Redesigning a nanobody against a Niveibacterium PEP-CTERM protein

The target is a PEP-CTERM protein-sorting domain-containing protein from Niveibacterium. The binding site spans strands and loops, mixing aromatic side chains with small polar and acidic ones. Every structure and binding effect described here comes from computation, and none has been measured.

Target sequence: MIRTLTLAGLIALLPATSFAAPITSADGWQTFYFGDTGSSWLDAPAFDDTALPSHFELTLDHAALLQVTDGGFAGDRFDVQVNGKHLGFTSTVAAGTDDLGLDFDAAYASTTHSHGSWLLAAGSYTITGTAADSAFGAGIGALRVAEVPEPSSLAMLLGGLGLLGATRFARKR

Starting nanobody: QVQLQESGGGLVQPGGSLRLSCAASGTDFRLLGAGWYRQAPGKERELVASISTSGRTIYAESVEGRFTISRDNVKNTLYLQMNSLKPEDTAMYYCRDYWDGSWGQGTQVTVSS

In silico complex, binder last:
């Protein structure tokens, strides 16, 4: 039992039942599904009882923005995690029947749909999340990696401000 | 109504390859993604691979590195390239459309020595 639990525990700490290629800034919006409030992001719609928790792998050779948005109907909100640690919440919005479907550019730019942006330094990351609010019990959202405008001194400055800004951005939550 | 038709199954030796196809009809290109599933006799249906609207592909651990899912949006067809086939890959293979959860009829894959 203990030796089996040790081996199974290591395997169970990884969502070892699914694999996906790492994402890059060239990939644009990458979708995830979710079910009820508190549920993990999923690799298939919540009506699929075989759906597994999503995880997005990315490796950055320089600083970049992680951006997350709701899609579909307004009112969902996400708890975003990086390497197993809470990064932040996407914005709080009212539930409603404003439906942007799969237009994640419009949703990210809107005041009706929950979204967020976080600066990540160069490094390797596993991105996961949960539905902090799921107004309709199911939905679809997306994340992407967006490049930070250069030059290098601006990227260095934003990296420093991003660290301070992330704490200030998150403190009122 | 969405109709899904799988093809390309058959009998193959261990180490061999097959390419499954799933042709969709009665719909347009507004898929929320799709997946390949399999069910061996006496076992529960399991995900094999999926592809999202954005083209992100997901694989079960048991097939990663051996199987490749792809989609042709012009033909509205889903593919599963299966390489290095093993006896445990023997199952009925189904495609599923994620727009409304529709299933195909299935295609049998049998890997035997």
């Amino acid at each position: 039992m203990i030796r089996t639990l040790t081996l199974a525990g290591l395997i169970a700490l990884l969502p070892a039942t699914s694999f996906a290629a790492p994402i890059t800034s060239a990939d644009g919006w990458q979708t995830f599904y979710f079910g009820d409030t508190g549920s993990s992001w999923l690799d298939a719609p919540a009506f699929d009882d075989t759906a597994l928790p999503s995880h997005f792998e990315l490796t950055l050779d320089h600083a970049a923005l992680l951006q997350v948005t709701d899609g579909g109907f307004a009112g969902d909100r996400f708890d975003v995690q990086v390497n197993g640690k809470h990064l932040g919440f996407t914005s709080t919005v009212a539930a409603g029947t404003d439906d942007l479907g799969l237009d994640f550019d419009a949703a990210y730019a809107s005041t009706t749909h929950s979204h967020g942006s976080w600066l990540l330094a160069a490094g390797s990351y596993t991105i996961t999340g949960t539905a902090a609010d799921s107004a309709f019990g199911a939905g679809i959202g997306a994340l992407r990696v967006a490049e930070v405008p250069e030059p290098s001194s601006l990227a260095m400055l934003l990296g420093g401000l991003g660290l301070l800004g992330a704490t200030r951005f998150a403190r009122k939550r | 109504q969405v109709q899904l038709q799988e093809s390309g199954g058959g009998l193959v030796q261990p180490g061999g390859s097959l390419r499954l196809s799933c042709a969709a009809s009665g719909t347009d290109f507004r898929l929320l993604g799709a997946g390949w599933y399999r069910q061996a006799p006496g076992k529960e249906r399991e995900l094999v691979a999926s592809i999202s609207t954005s083209g992100r592909t997901i694989y079960a651990e048991s097939v990663e590195g051996r199987f490749t899912i792809s989609r042709d949006n012009v033909k509205n067809t889903l593919y599963l390239q299966m390489n290095s086939l093993k006896p445990e890959d023997t199952a009925m293979y189904y495609c599923r459309d994620y727009w409304d959860g529709s299933w195909g009829q299935g295609t049998q894959v049998t890997v035997s020595s």

Residues are numbered sequentially along each chain, without an antibody numbering scheme. Mutations are always in the binder, and each design is compared with the reference, the best design so far.

Does G33A, at a CDR1 glycine that grazes target Y33, reduce the binder's hold? Yes, the predicted hold is much reduced. The variant cannot be placed reliably on the target, so its contacts are unknown. There may be no room for even a methyl group, or the loop may need glycine's backbone freedom.

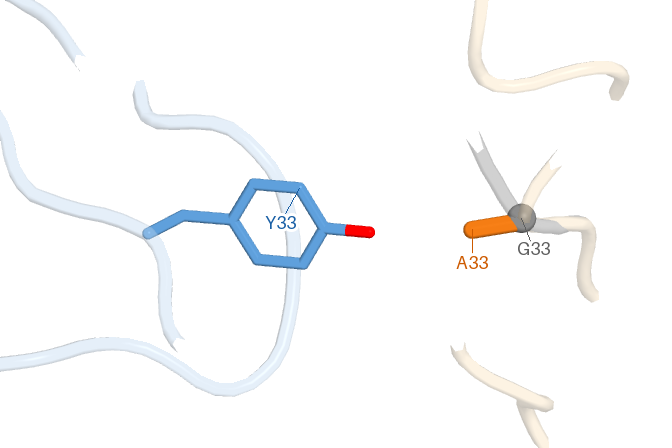
G33A overlaid on the reference pose near target Y33, with the old side chain gray, the new one orange and target residues blue. Each close-up shows one of several predicted models, with close polar atoms joined by dashes; some don't hold up in repeat predictions, and the text doesn't count them.

Binder I58 rests against target S18 and D43, while binder R96 lies against target F47 and forms a salt bridge with D48. True or false: with I58F/R96I, the binder no longer binds as well as the reference? True, it is predicted to bind less well. Its placement is uncertain. Isoleucine cannot form the salt bridge, though the bulkier phenylalanine could also contribute.

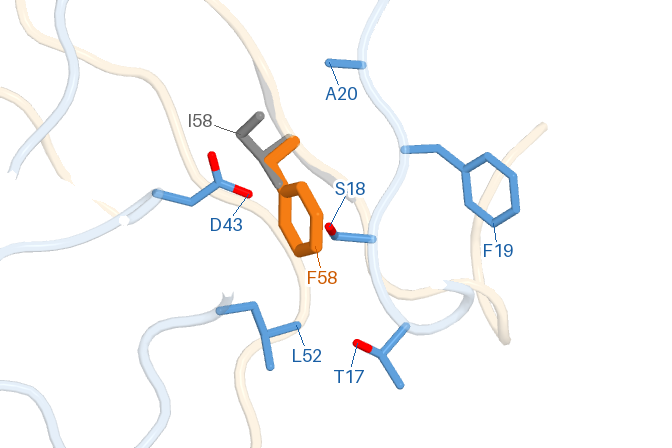
I58F on the reference pose, with target S18, F19 and D43.

Binder G33 lightly touches target Y33, and T57 in CDR2 brushes target F19 and A20. Is G33W/T57I a better binder, a worse one, or equivalent? A far worse binder, by prediction. No dependable pose emerges. Since even alanine is costly at position 33, tryptophan is the likelier cause, but the mutations are not separated.

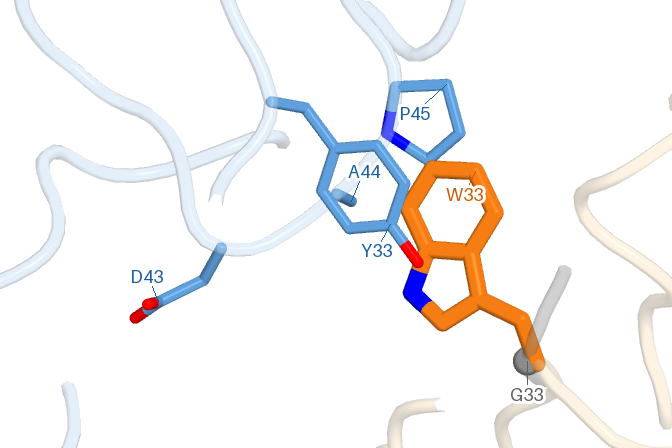
G33W on the reference pose, beside target Y33, D43, A44 and P45.

Binder S54 sits against target Q30, and binder R56 hydrogen-bonds to the backbone of target H55 while leaning on F56. If S54F/R56I were built, would it beat the reference? Probably not; it is expected to fall far short. The new contacts are unresolved, but two hydrophobic replacements plausibly suit this partly polar patch poorly.

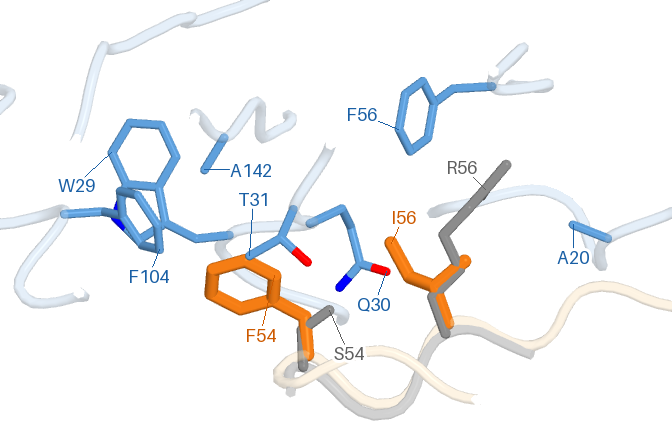
S54F/R56I overlaid on the reference pose near target Q30, T31 and F56.

Does G33M/S54F, replacing the glycine near target Y33 and the serine against target Q30, loosen the hold? Yes, the computed hold is far weaker. The binder finds no convincing position. Both mutations put large side chains where small residues were, so crowding at either is possible.

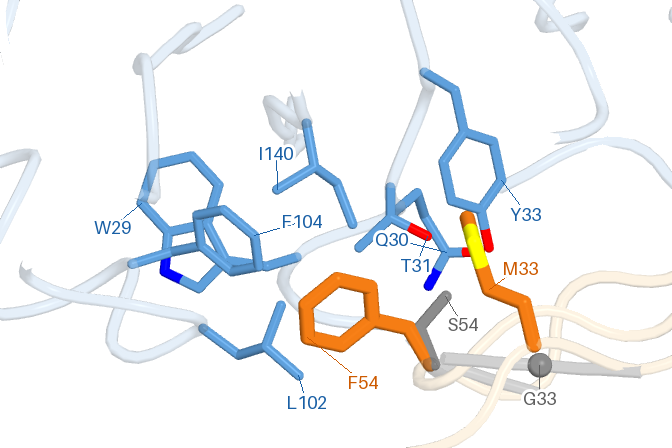
G33M/S54F on the reference pose, among target Q30, T31 and Y33.

S50 in the binder's CDR2 makes only glancing contact with target D43. Is it true that S50T binds less well than the reference? True, predicted binding is weaker. With no trustworthy pose, the contacts do not explain why one added methyl group matters.

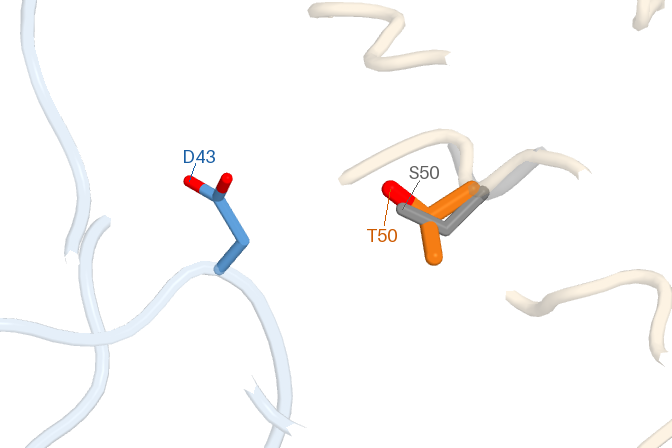
S50T on the reference pose, next to target D43.

S54K/T57L changes the serine against target Q30 and the threonine skimming target F19 and A20. Is it better, worse or equivalent? Much worse in predicted binding. The arrangement of the complex is unclear. Lysine may be too long for position 54, although an effect of leucine cannot be excluded.

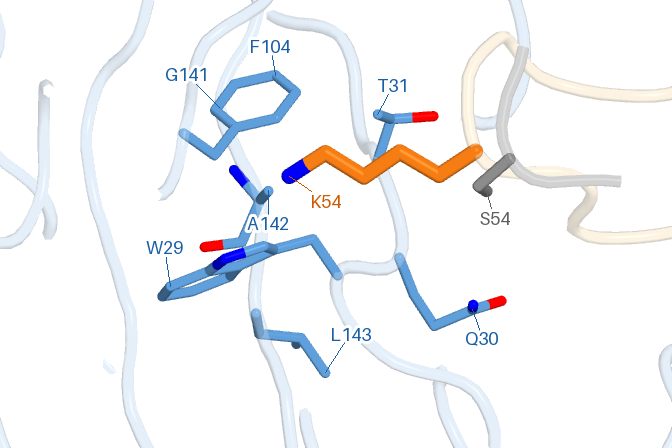
S54K overlaid on the reference pose near target W29, Q30 and T31.

Binder T53 meets target L102, and Y98 in CDR3 covers target A44 and P45. Would T53Y/Y98I outdo the reference? Probably not; the prediction puts it far behind. It has no reliable placement. Aromatic rings sit well against proline, so losing the ring at 98 may hurt, as may the added bulk at 53.

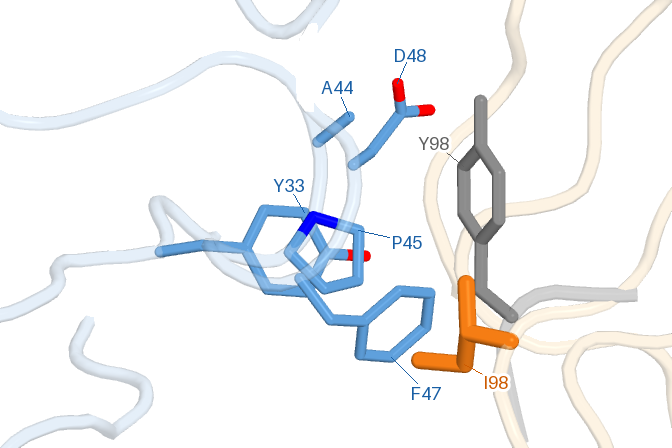
Y98I on the reference pose, with target A44, P45 and F47.

Does T57K, at the threonine that just reaches target F19 and A20, reduce the hold? No, the predicted hold becomes much firmer, and this design is now the reference. The lysine brushes target F19, A20 and A21, contacts too light to explain so large a gain. Its positive charge might complement this acidic target at a distance.

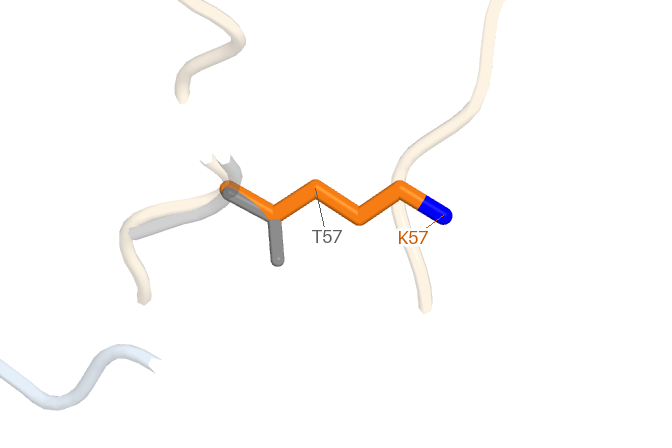
T57K, with no target residue close enough to be drawn.

Binder R56 still bonds to the backbone of target H55 and lies against target F56. True or false: R56I binds less well than the new reference? True, and by a wide predicted margin. No clear pose is found. This single mutation suggests that arginine's reach and hydrogen bonding matter, since isoleucine offers neither.

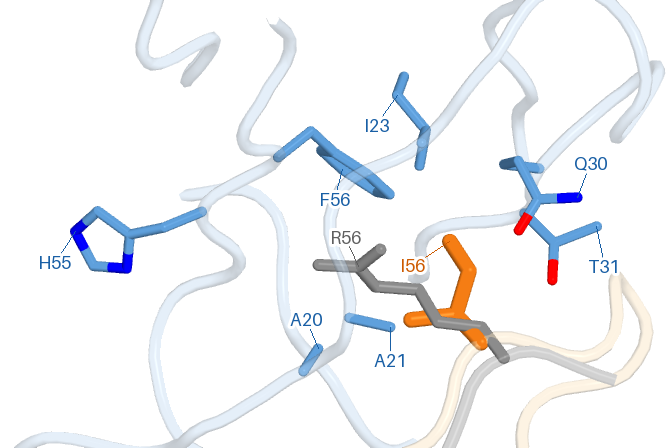
R56I on the reference pose, near target A20, H55 and F56.

In the reference, binder S52 and S54 both hydrogen-bond to target T31, and S54 also nestles against target Q30 and T31. How does S52W/S54Y rate: better, worse or equivalent? Far worse, as modelled. Its contacts cannot be assigned, but large rings would probably disrupt the short hydrogen bonds that the serines make.

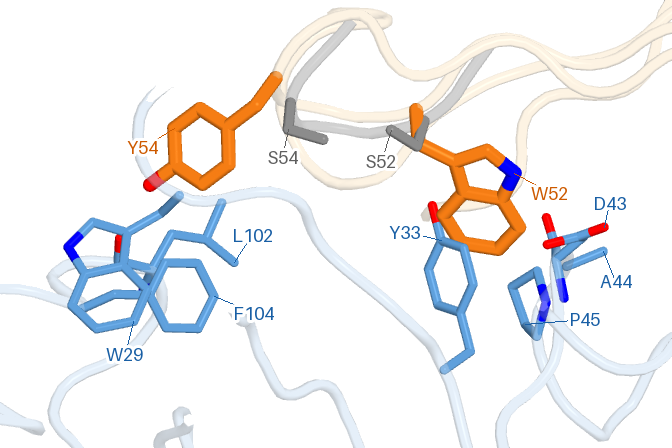
S52W/S54Y overlaid on the reference pose among target W29, Y33 and L102.

R56G/Y98P removes the arginine that engages target H55 and F56 and the tyrosine over target A44 and P45. If built, would it beat the reference? Probably not; it is expected to bind far less well. The pose is undetermined. Glycine leaves no side chain to make contact, and proline may distort CDR3, so either could be responsible.

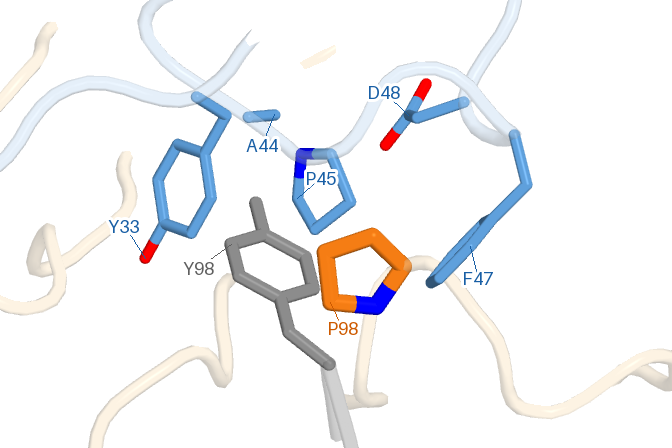
Y98P on the reference pose, beside target Y33, A44 and P45.

Binder L31 in CDR1 grazes target L102, and binder T53 presses against the same leucine. Does L31I/T53I weaken the hold? No, the computed hold is firmer, and both mutations join T57K in the reference. Binder I31 still only skims target L102, whereas I53 contacts both target Y33 and L102, and binder R56 gains contact with target A20. Better hydrophobic packing at 53 is a plausible reason, though neither mutation is tested alone.

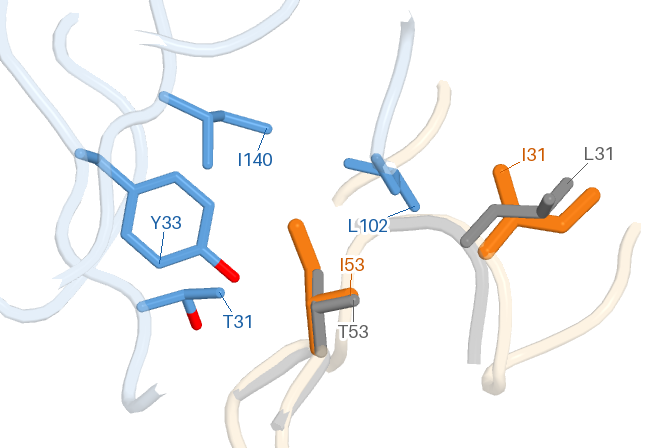
L31I/T53I with target T31, Y33, L102 and I140.

R96 in the binder's CDR3 pairs with target D48 and rests on F47. Is it true that R96N falls below the reference? True, predicted binding drops sharply. The binder's position becomes uncertain. Asparagine is short and neutral, so it gives up the salt bridge and probably the aromatic contact too.

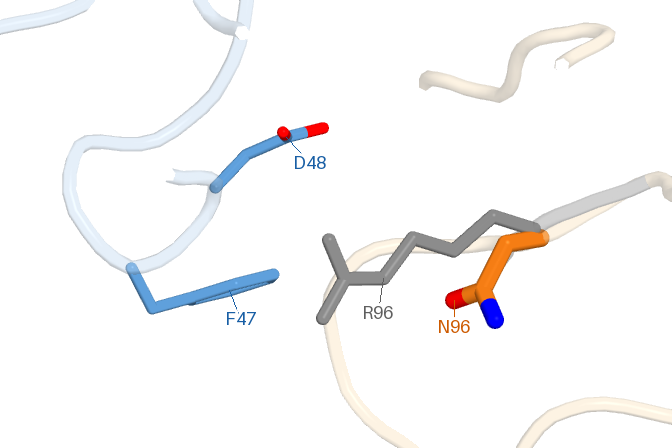
R96N on the reference pose, with target F47 and D48.

G33I/R96V replaces the glycine by target Y33 and the arginine on target F47 and D48. Better binder, worse binder, or equivalent? A much worse one, according to the prediction. No credible complex results, in keeping with the earlier losses from enlarging position 33 and from removing the charge at 96.

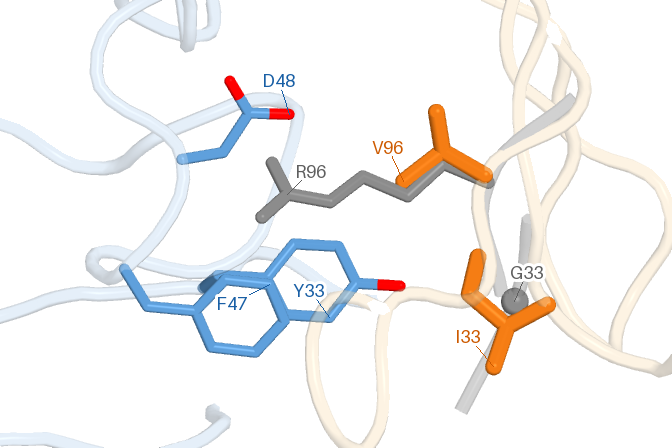
G33I/R96V overlaid on the reference pose near target Y33, F47 and D48.

Would R96K, with a different positive side chain facing target F47 and D48, beat the reference? Probably not; its predicted binding falls far short. Lysine keeps the salt bridge and packs against target D48, but the contact with F47 disappears, and binder Y37 loses its packing against D48. Charge alone seems insufficient, and arginine's flat guanidinium group may be what serves both target residues at once.

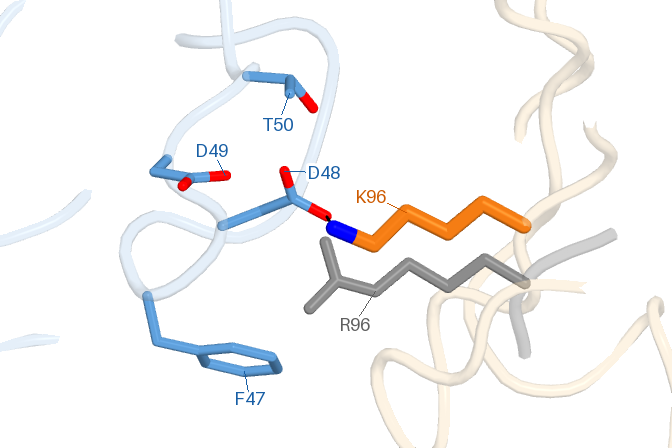
R96K with target F47, D48, D49 and T50.

Binder Y59 shares a backbone-to-backbone hydrogen bond with target F19, and binder Y98 lies over target A44 and P45. Does Y59W/Y98F reduce the hold? Yes, the modelled hold is reduced. Tryptophan keeps the backbone bond and adds packing against target F19 and A20, while phenylalanine keeps the tyrosine's contacts and adds target Y33. Binder R56, however, loses its packing against target A20. That loss or the missing hydroxyls might matter, but the contacts do not settle it.

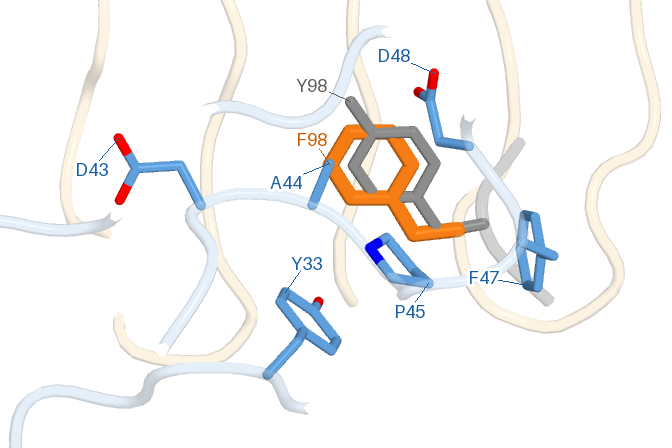
Y98F among target Y33, A44, P45 and F47.

The best design overall is L31I/T53I/T57K. It is predicted to bind far better than the starting nanobody, with moderate confidence in the modelled interface.

Final sequence: QVQLQESGGGLVQPGGSLRLSCAASGTDFRILGAGWYRQAPGKERELVASISISGRKIYAESVEGRFTISRDNVKNTLYLQMNSLKPEDTAMYYCRDYWDGSWGQGTQVTVSS

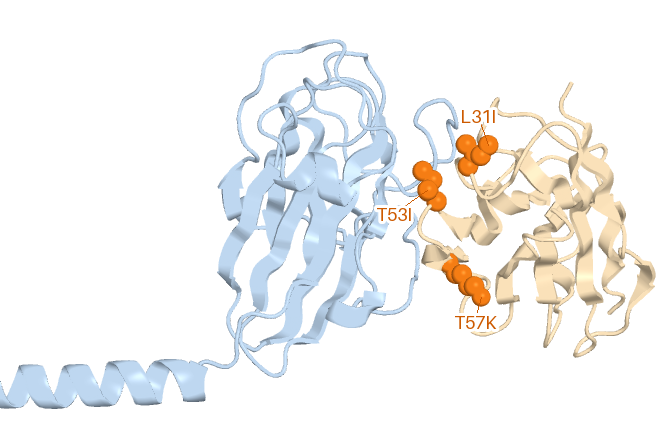
The whole final complex, with the target pale blue, the binder pale orange and the side chains that differ from the start as orange spheres.

Against this target, the predictions favor arginine at binder position 96, engaging target F47 and D48, with framework Y37 also hydrogen-bonding to D48. They favor a second arginine at 56, reaching target A20, F56 and the backbone of H55. Small hydrogen-bonding residues at 52 and 54 appear to suit target T31, and tyrosine at 98 appears to suit target A44 and P45, though these positions are changed only in pairs. Binder I58 against target D43, and binder Y59, E61 and E64 around target F19, extend the interface.

The predicted gains come with lysine at binder position 57 and with isoleucines at 31 and 53 together, the latter against target Y33 and L102. The predictions argue against enlarging binder G33 or S50, placing bulky residues at 52 and 54, or replacing either interface arginine, even with lysine at 96. They also show that extra contacts alone do not guarantee a better design.